# Designing a minibinder for a STAS/SEC14 domain protein

The target is a STAS/SEC14 domain-containing protein from Micrococcaceae. Its site combines a largely nonpolar helical surface with neighboring loops rich in polar groups.

Target sequence: MTAAARETGRPVPEFPGESGERQTCEGGIQVWLEAPGVMRVKLPELAEVAGRHAAAAADLVRTLSKGQTFPLLLDLTRVKSVSRQARSVYGHPTVVSAYALLGDGPVDRVLAHYFLGDSPEGLPAKFFESEADALHWLGTVCDEP

Starting minibinder, 70 residues: SVEEEIIALLKRIAVAGPGERKKLSARIIRIIIEEEMSDEEVQRLIRSIQDKDKRLGDILAYVVLDDLDQ

This is the structural model for those sequences.
Amino acid sequence: MTAAARETGRPVPEFPGESGERQTCEGGIQVWLEAPGVMRVKLPELAEVAGRHAAAAADLVRTLSKGQTFPLLLDLTRVKSVSRQARSVYGHPTVVSAYALLGDGPVDRVLAHYFLGDSPEGLPAKFFESEADALHWLGTVCDEP
Amino acid sequence: SVEEEIIALLKRIAVAGPGERKKLSARIIRIIIEEEMSDEEVQRLIRSIQDKDKRLGDILAYVVLDDLDQ
């Protein structure tokens, strides 16, 4: 991650040198740790995401984080609906430093809003329509002490 | 139906000035609240309307977003 993460006493993200393989959990949700240190979660298009699917994804996020804290990029483009319990896909706040949600258009923004609810633990969270913009923002938010 | 009533209000919003839009938007939100629609039901309603008329679905999304931001 960044020098700011080390300075603030946050765990330094594990830097494996290359991205991990995408793992698929129940419901078709894909999770992987992408170099240089972004946790990626991709919801299937047109999926109705239930709590048990999101819980499986959250467990995988925690496992892949190996006790470190990473920014998380959640791609919910054209997902059909998310249950209130699907918020567990974030993992716990102790392993995520910020949430970027990726979608296309105002309808996906509504779903992102329901997904976030009240921002977990007051962590930075923002919706984007550009993956590049989301990744840039995650870098800047995690660099600020 | 509730969906048909909301579609009618959305059509009026599409051609209304700012003041009337606010009033009509509040009526839509009141319907959603009075119907005790769950988060999932609101999401499905927006998608259903978008499938019929993308513009109206997007307008409903903005109405809901404005309410959620309060």
């Amino acid at each position: 991650m960044t020098a700011a993460a080390r300075e603030t006493g946050r765990p330094v993200p594990e830097f494996p040198g290359e991205s991990g393989e995408r793992q698929t959990c129940e419901g078709g949700i894909q999770v992987w740790l992408e170099a240089p240190g972004v946790m990626r979660v991709k919801l299937p298009e047109l999926a109705e995401v239930a709590g048990r699917h999101a819980a499986a994804a959250a467990d995988l996020v925690r496992t892949l984080s190996k006790g470190q804290t990473f920014p998380l990029l959640l791609d919910l483009t054209r997902v059909k609906s998310v249950s209130r319990q699907a918020r567990s896909v974030y993992g716990h706040p102790t392993v995520v430093s910020a949430y970027a949600l990726l979608g296309d258009g105002p309808v996906d923004r509504v779903l992102a809003h329901y997904f976030l609810g009240d921002s977990p633990e007051g962590l930075p969270a923002k919706f984007f329509e550009s993956e590049a913009d989301a990744l840039h923002w995650l870098g800047t938010v995690c660099d600020e002490p | 139906s509730v969906e048909e009533e909301i579609i009618a209000l959305l059509k009026r919003i599409a051609v209304a000035g700012p003041g009337e839009r606010k009033k009509l938007s509040a009526r839509i939100i009141r319907i959603i609240i009075e119907e005790e629609m769950s988060d999932e039901e609101v999401q499905r309603l927006i998608r259903s309307i978008q499938d019929k008329d993308k513009r109206l679905g997007d307008i409903l999304a903005y109405v809901v977003l404005d309410d959620l931001d309060q």

The target's helical surface presents P106, V107, V110, H113 and Y114, while the loops contribute E48 and the stretch around S81. The binder meets this site with helices 3 and 4. Every structure and change in binding described here comes from a computer prediction, with no laboratory measurement. Each step makes a mutation in the parent, the best design so far, and is judged against it.

## Contacts along the target helix

Step 1 is D39→F in binder helix 3, where the aspartate forms a salt bridge with target R84 and rests against target Y114. The mutation is predicted to be strongly deleterious. No reliable bound arrangement emerges, probably because phenylalanine gives up the charge pairing and adds a bulky ring.

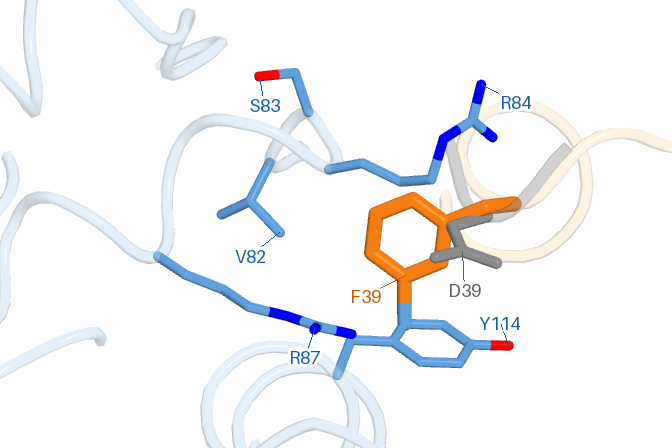
D39→F near target R84 and Y114, with the old side chain in gray, the new one in orange and target residues in blue. In every panel, a dashed line is a polar contact in that particular model; the discussion ignores those that don't recur across predictions.

Step 2, D58→L, replaces a helix 4 aspartate that lies against target P106. The calculation strongly disfavors it and cannot place the binder with confidence. Although leucine seems a natural partner for proline, this position may need a small polar group or a negative charge.

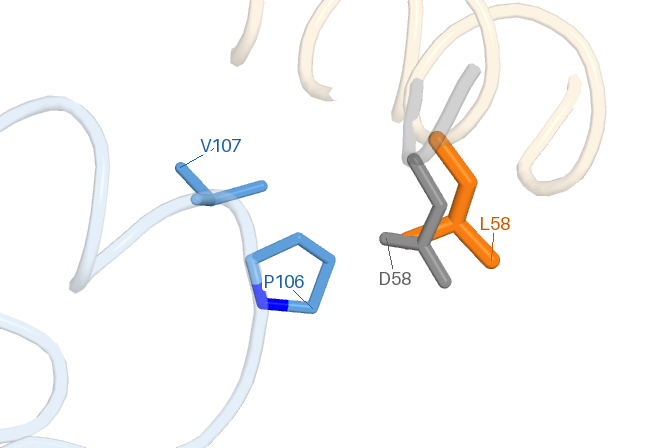
D58→L beside target P106 and V107.

In step 3, L65→A shortens a helix 4 leucine that touches target R109, V110 and H113. This is predicted to destabilize the complex greatly, leaving the docking uncertain. A methyl group presumably cannot reach the surface that leucine covers.

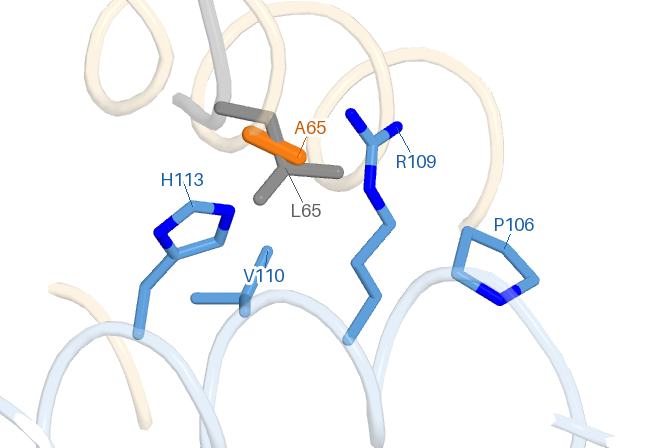
L65→A with target R109, V110 and H113.

Step 4 makes L68→A near the end of helix 4, where leucine meets the rings of target H113 and Y114. It is strongly disfavored by the calculation. No dependable pose remains, which suggests that nonpolar bulk matters even this close to the binder's terminus.

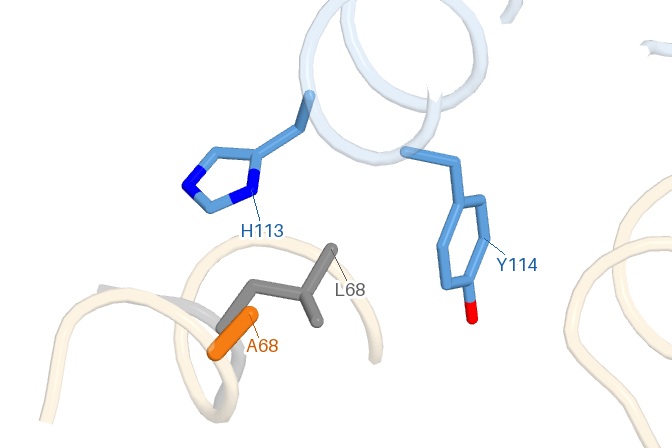
L68→A, overlaid on the parent's pose, near target H113 and Y114.

Step 5 returns to the aspartate beside target P106 with D58→T. The mutation is predicted to be deleterious. Threonine still touches the proline, and new packing appears between binder D39 and target R84 and between binder R44 and target K80, so the contacts do not explain the loss. Threonine and leucine both remove a negative charge, which may be what counts.

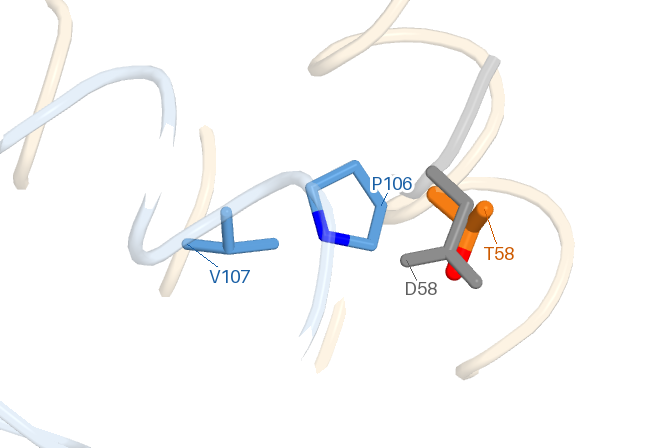
D58→T next to target P106 and V107.

Step 6, L65→I, swaps the leucine against target R109, V110 and H113 for its isomer. It is predicted to be highly deleterious, and the binder has no well-defined placement. Isoleucine branches nearer the backbone, so shape seems to matter here as well as size.

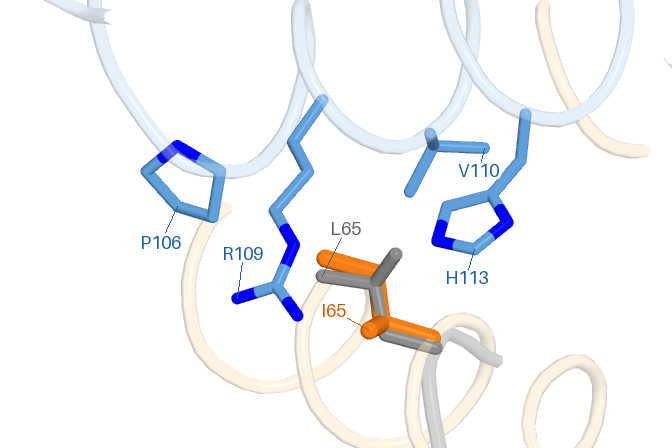
L65→I facing target R109, V110 and H113.

Step 7 is V42→Y, at a helix 3 valine that only grazes target Y114. The calculation strongly disfavors the change and yields no trustworthy complex. There may be too little room for tyrosine, either at the interface or within the binder.

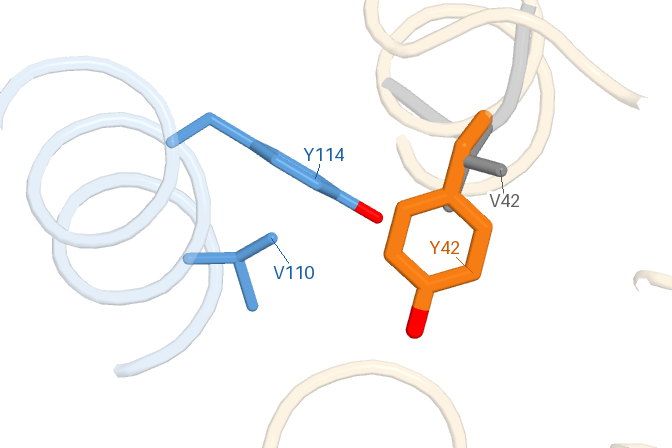
V42→Y, overlaid on the parent's pose, with target V110 and Y114.

In step 8, A61→I enlarges a helix 4 alanine that sits against target P106 and V107. This is predicted to destabilize the complex severely. The binding geometry becomes uncertain, plausibly because alanine permits a close approach that isoleucine blocks.

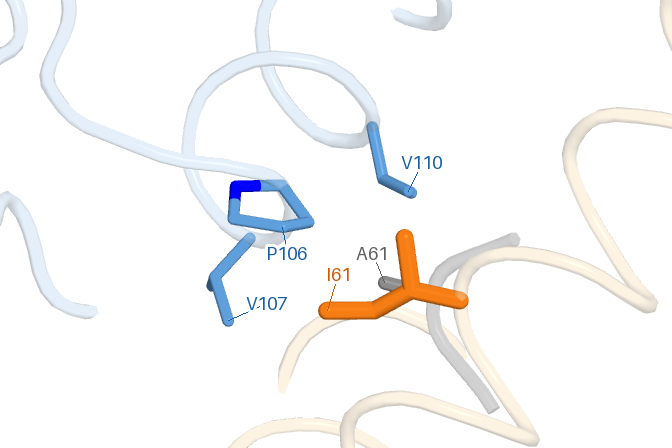
A61→I near target P106, V107 and V110.

Step 9, L68→D, puts a carboxylate in place of the leucine touching target H113 and Y114. It is predicted to be strongly deleterious, with no credible pose. Like alanine, aspartate probably offers the rings too little nonpolar surface, and its charge is costly to shield from water.

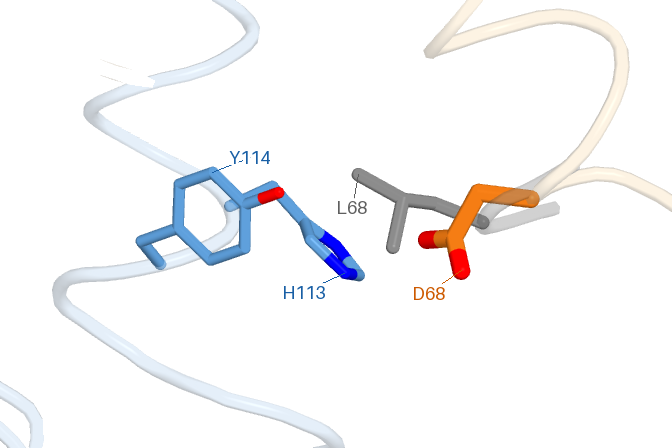
L68→D beside target H113 and Y114.

## Helix 3 between the target's loop and helix

Step 10 makes R47→F, still on the starting design. The arginine hydrogen-bonds to the backbone of target V79, leans on target V107 and forms a salt bridge with target D108. The mutation is predicted to be beneficial, and this variant becomes the parent. The new ring lies against target L46, R78, V79 and K80, while binder R44 gains packing with target K80. Covering nonpolar surface, which can include the carbon stems of arginine and lysine, apparently outweighs polar bonds that must compete with water.

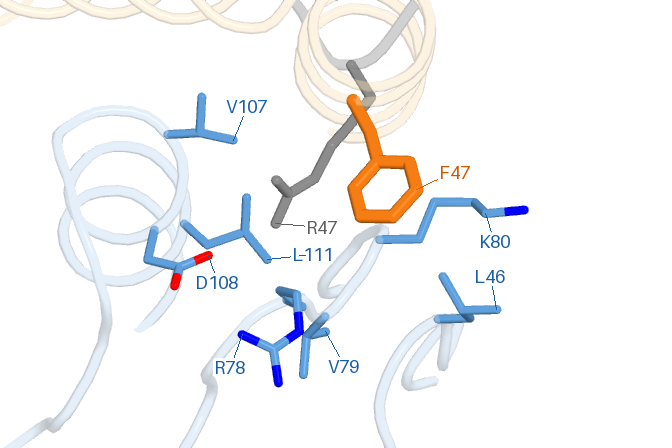
R47→F among target L46, R78, V79, K80, V107 and D108.

Step 11 is I46→L, at a binder isoleucine that contacts target V107 and V110. It is favored by the calculation and is carried forward with F47. Leucine touches the same valines, while binder V64 now reaches target V110 and binder L68 loses contact with target Y114. The different branching may let both helices settle better against the target.

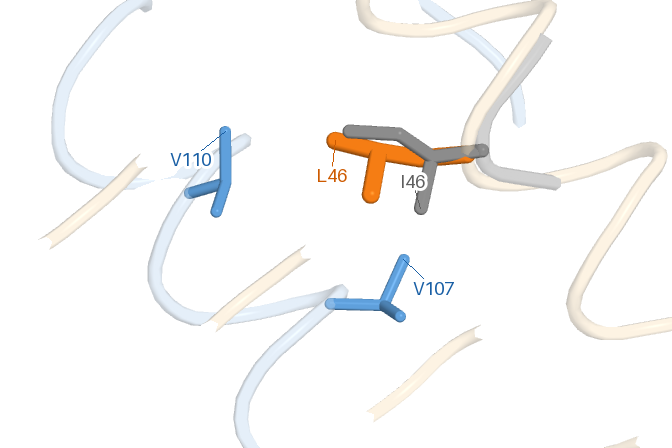
Binder I46→L with target V107 and V110.

## The contact face of helix 4

Step 12 repeats L65→I in the new parent, where the leucine touches target R109 and V110. It is predicted to be deleterious. Isoleucine keeps those partners and binder L68 regains target Y114, so the cost may lie in finer fit or in isoleucine's lower helix propensity. The penalty is milder than in step 6, perhaps because helix 3 now gives more support.

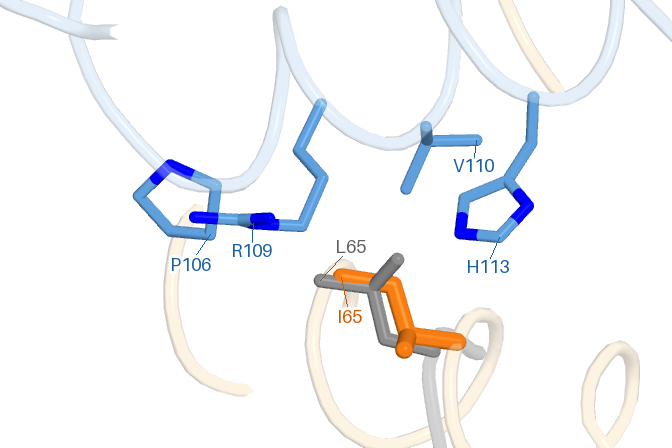
L65→I alongside target P106, R109, V110 and H113.

Step 13, L65→F, offers target R109 and V110 an aromatic ring in place of that leucine. This is predicted to destabilize the complex greatly, and no reliable docking is found. Taken with alanine and isoleucine, the result suggests a space closely matched to leucine.

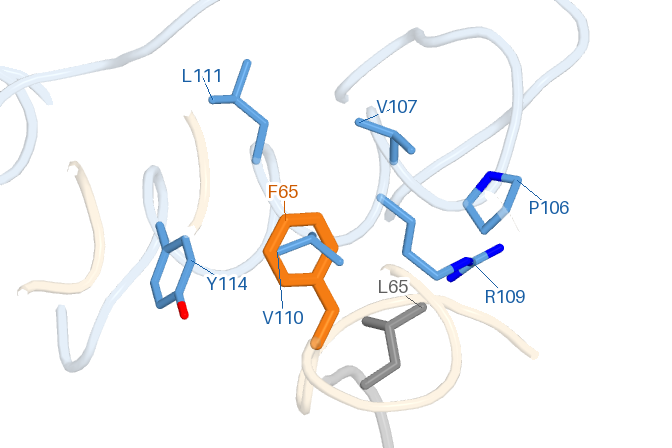
L65→F, overlaid on the parent's pose, near target R109 and V110.

In step 14, Y62→R replaces a tyrosine resting on target P106. The calculation disfavors it. Arginine still meets the proline, and contacts are added from binder F47 to target R78 and from binder L68 to target Y114. A flexible, charged chain is likely a poorer partner for proline than a flat aromatic ring.

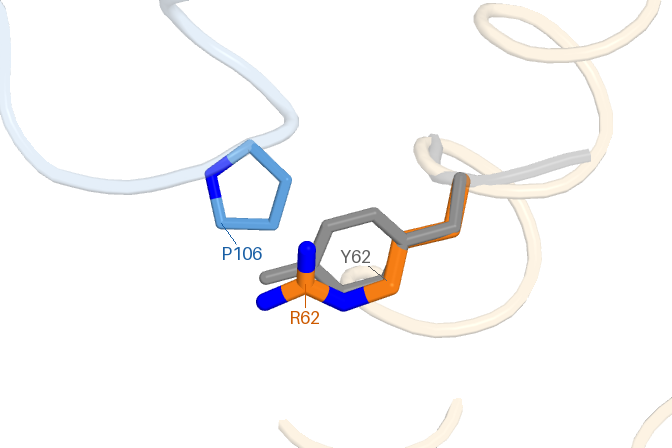
Y62→R beside target P106.

Step 15 is L68→F, at a leucine whose partner in this parent is target H113. The mutation is predicted to be neutral and is not kept. Phenylalanine spreads over target V110, H113 and Y114, yet the broader contact brings no advantage. The position seems to need a large nonpolar group, and leucine may already supply enough.

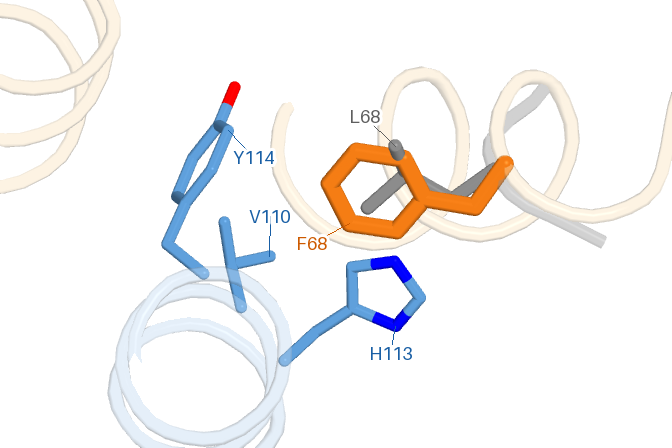
L68→F with target V110, H113 and Y114.

## The middle of the interface and its surroundings

Step 16, Q43→G, removes a helix 3 side chain that contacts target S81, L111 and Y114 and hydrogen-bonds to the backbone of target V82. It is predicted to destabilize the complex. Glycine only brushes target K80 and Y114. Binder R44 gains a hydrogen bond to target S81 and binder L68 reaches target Y114, but these apparently cannot replace glutamine's interactions. Glycine may also loosen the helix.

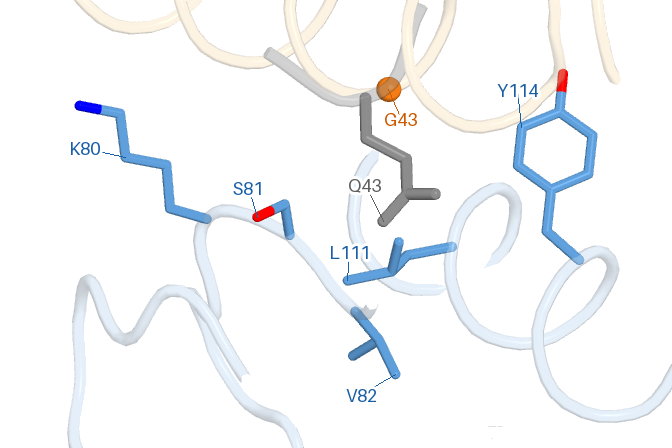
Q43→G near target K80, S81, V82, L111 and Y114.

Step 17 makes V64→K at the helix 4 valine touching target V110. It is strongly disfavored by the calculation. Lysine finds no lasting partner on the target, and the binder shifts: its R44 loses the salt bridge to target E48, its L46 leaves target V107, and its F47 leaves target V79. A long, charged side chain probably cannot be accommodated against this nonpolar patch.

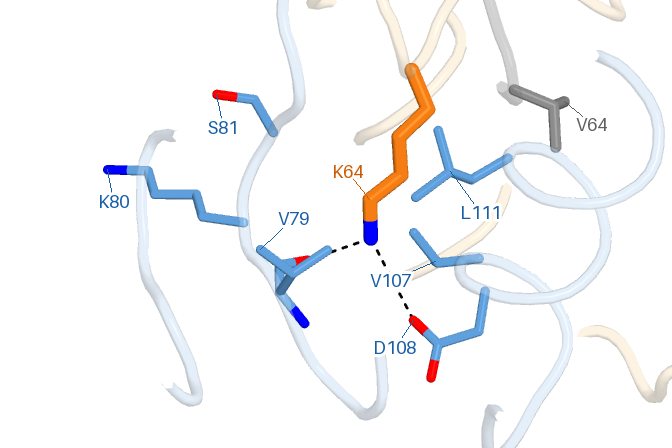
V64→K, with the parent overlaid on the variant's pose, near target V79, K80, S81 and V107.

Step 18, L60→A, trims a helix 4 leucine that makes no consistent contact with the target. The mutation is predicted to be beneficial and joins the parent. Alanine has no regular target partner either, although binder F47 picks up the contact with target R78 seen in step 10. The effect is presumably indirect, perhaps through altered packing inside the binder, but the contacts do not settle the cause.

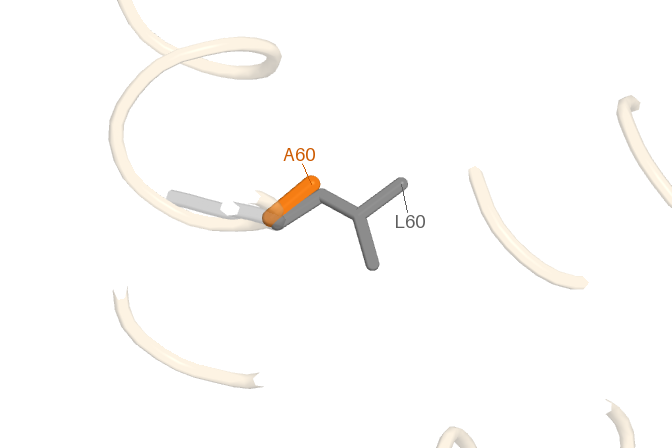
L60→A in binder helix 4.

Step 19, D39→E, lengthens the acidic side chain that pairs with target R84 and touches target Y114. It is predicted to be neutral, so the parent keeps aspartate. Glutamate preserves those interactions and adds a salt bridge to target R87, whose value may be offset by the cost of ordering a longer chain. Set beside step 1, this suggests that charge matters more here than exact length.

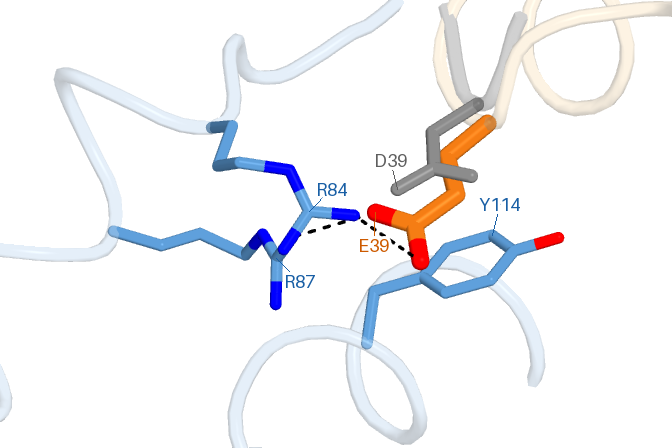
D39→E with target R84, R87 and Y114.

## The interface as a whole

The best design is I46→L/R47→F/L60→A, which the calculation favors over the starting design by a large margin, with a confidently predicted interface.

Final sequence: SVEEEIIALLKRIAVAGPGERKKLSARIIRIIIEEEMSDEEVQRLLFSIQDKDKRLGDIAAYVVLDDLDQ

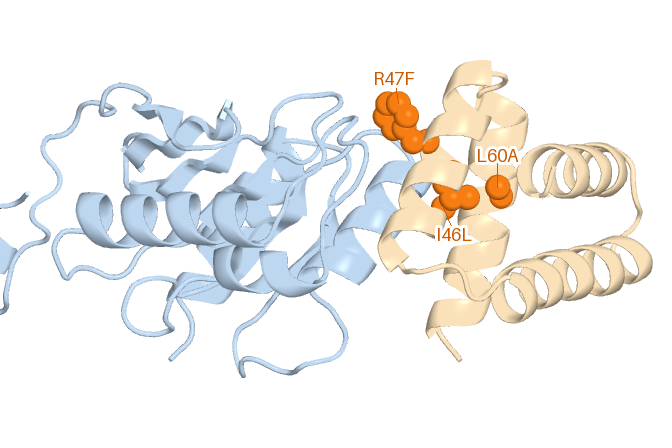
The final complex, with the target in pale blue, the binder in pale orange and the side chains of I46→L/R47→F/L60→A as orange spheres.

The predictions favor a closely fitted nonpolar face against target P106, V107 and V110. On the binder, that means leucine at 46 and 65, a small alanine at 61, tyrosine at 62 and valine at 64. Phenylalanine at binder position 47 extends this face to the loop around target V79, and leucine or phenylalanine at 68 covers target H113. Away from direct contact, alanine is preferred to leucine at binder position 60.

They also favor keeping particular polar groups on the binder: an acid at 39 for target R84, glutamine at 43 for the backbone of target V82, and aspartate at 58 beside target P106. They argue against bulky replacements at binder positions 42 and 61, lysine at 64, short or acidic side chains at 68, and changes to the size or branching of leucine 65.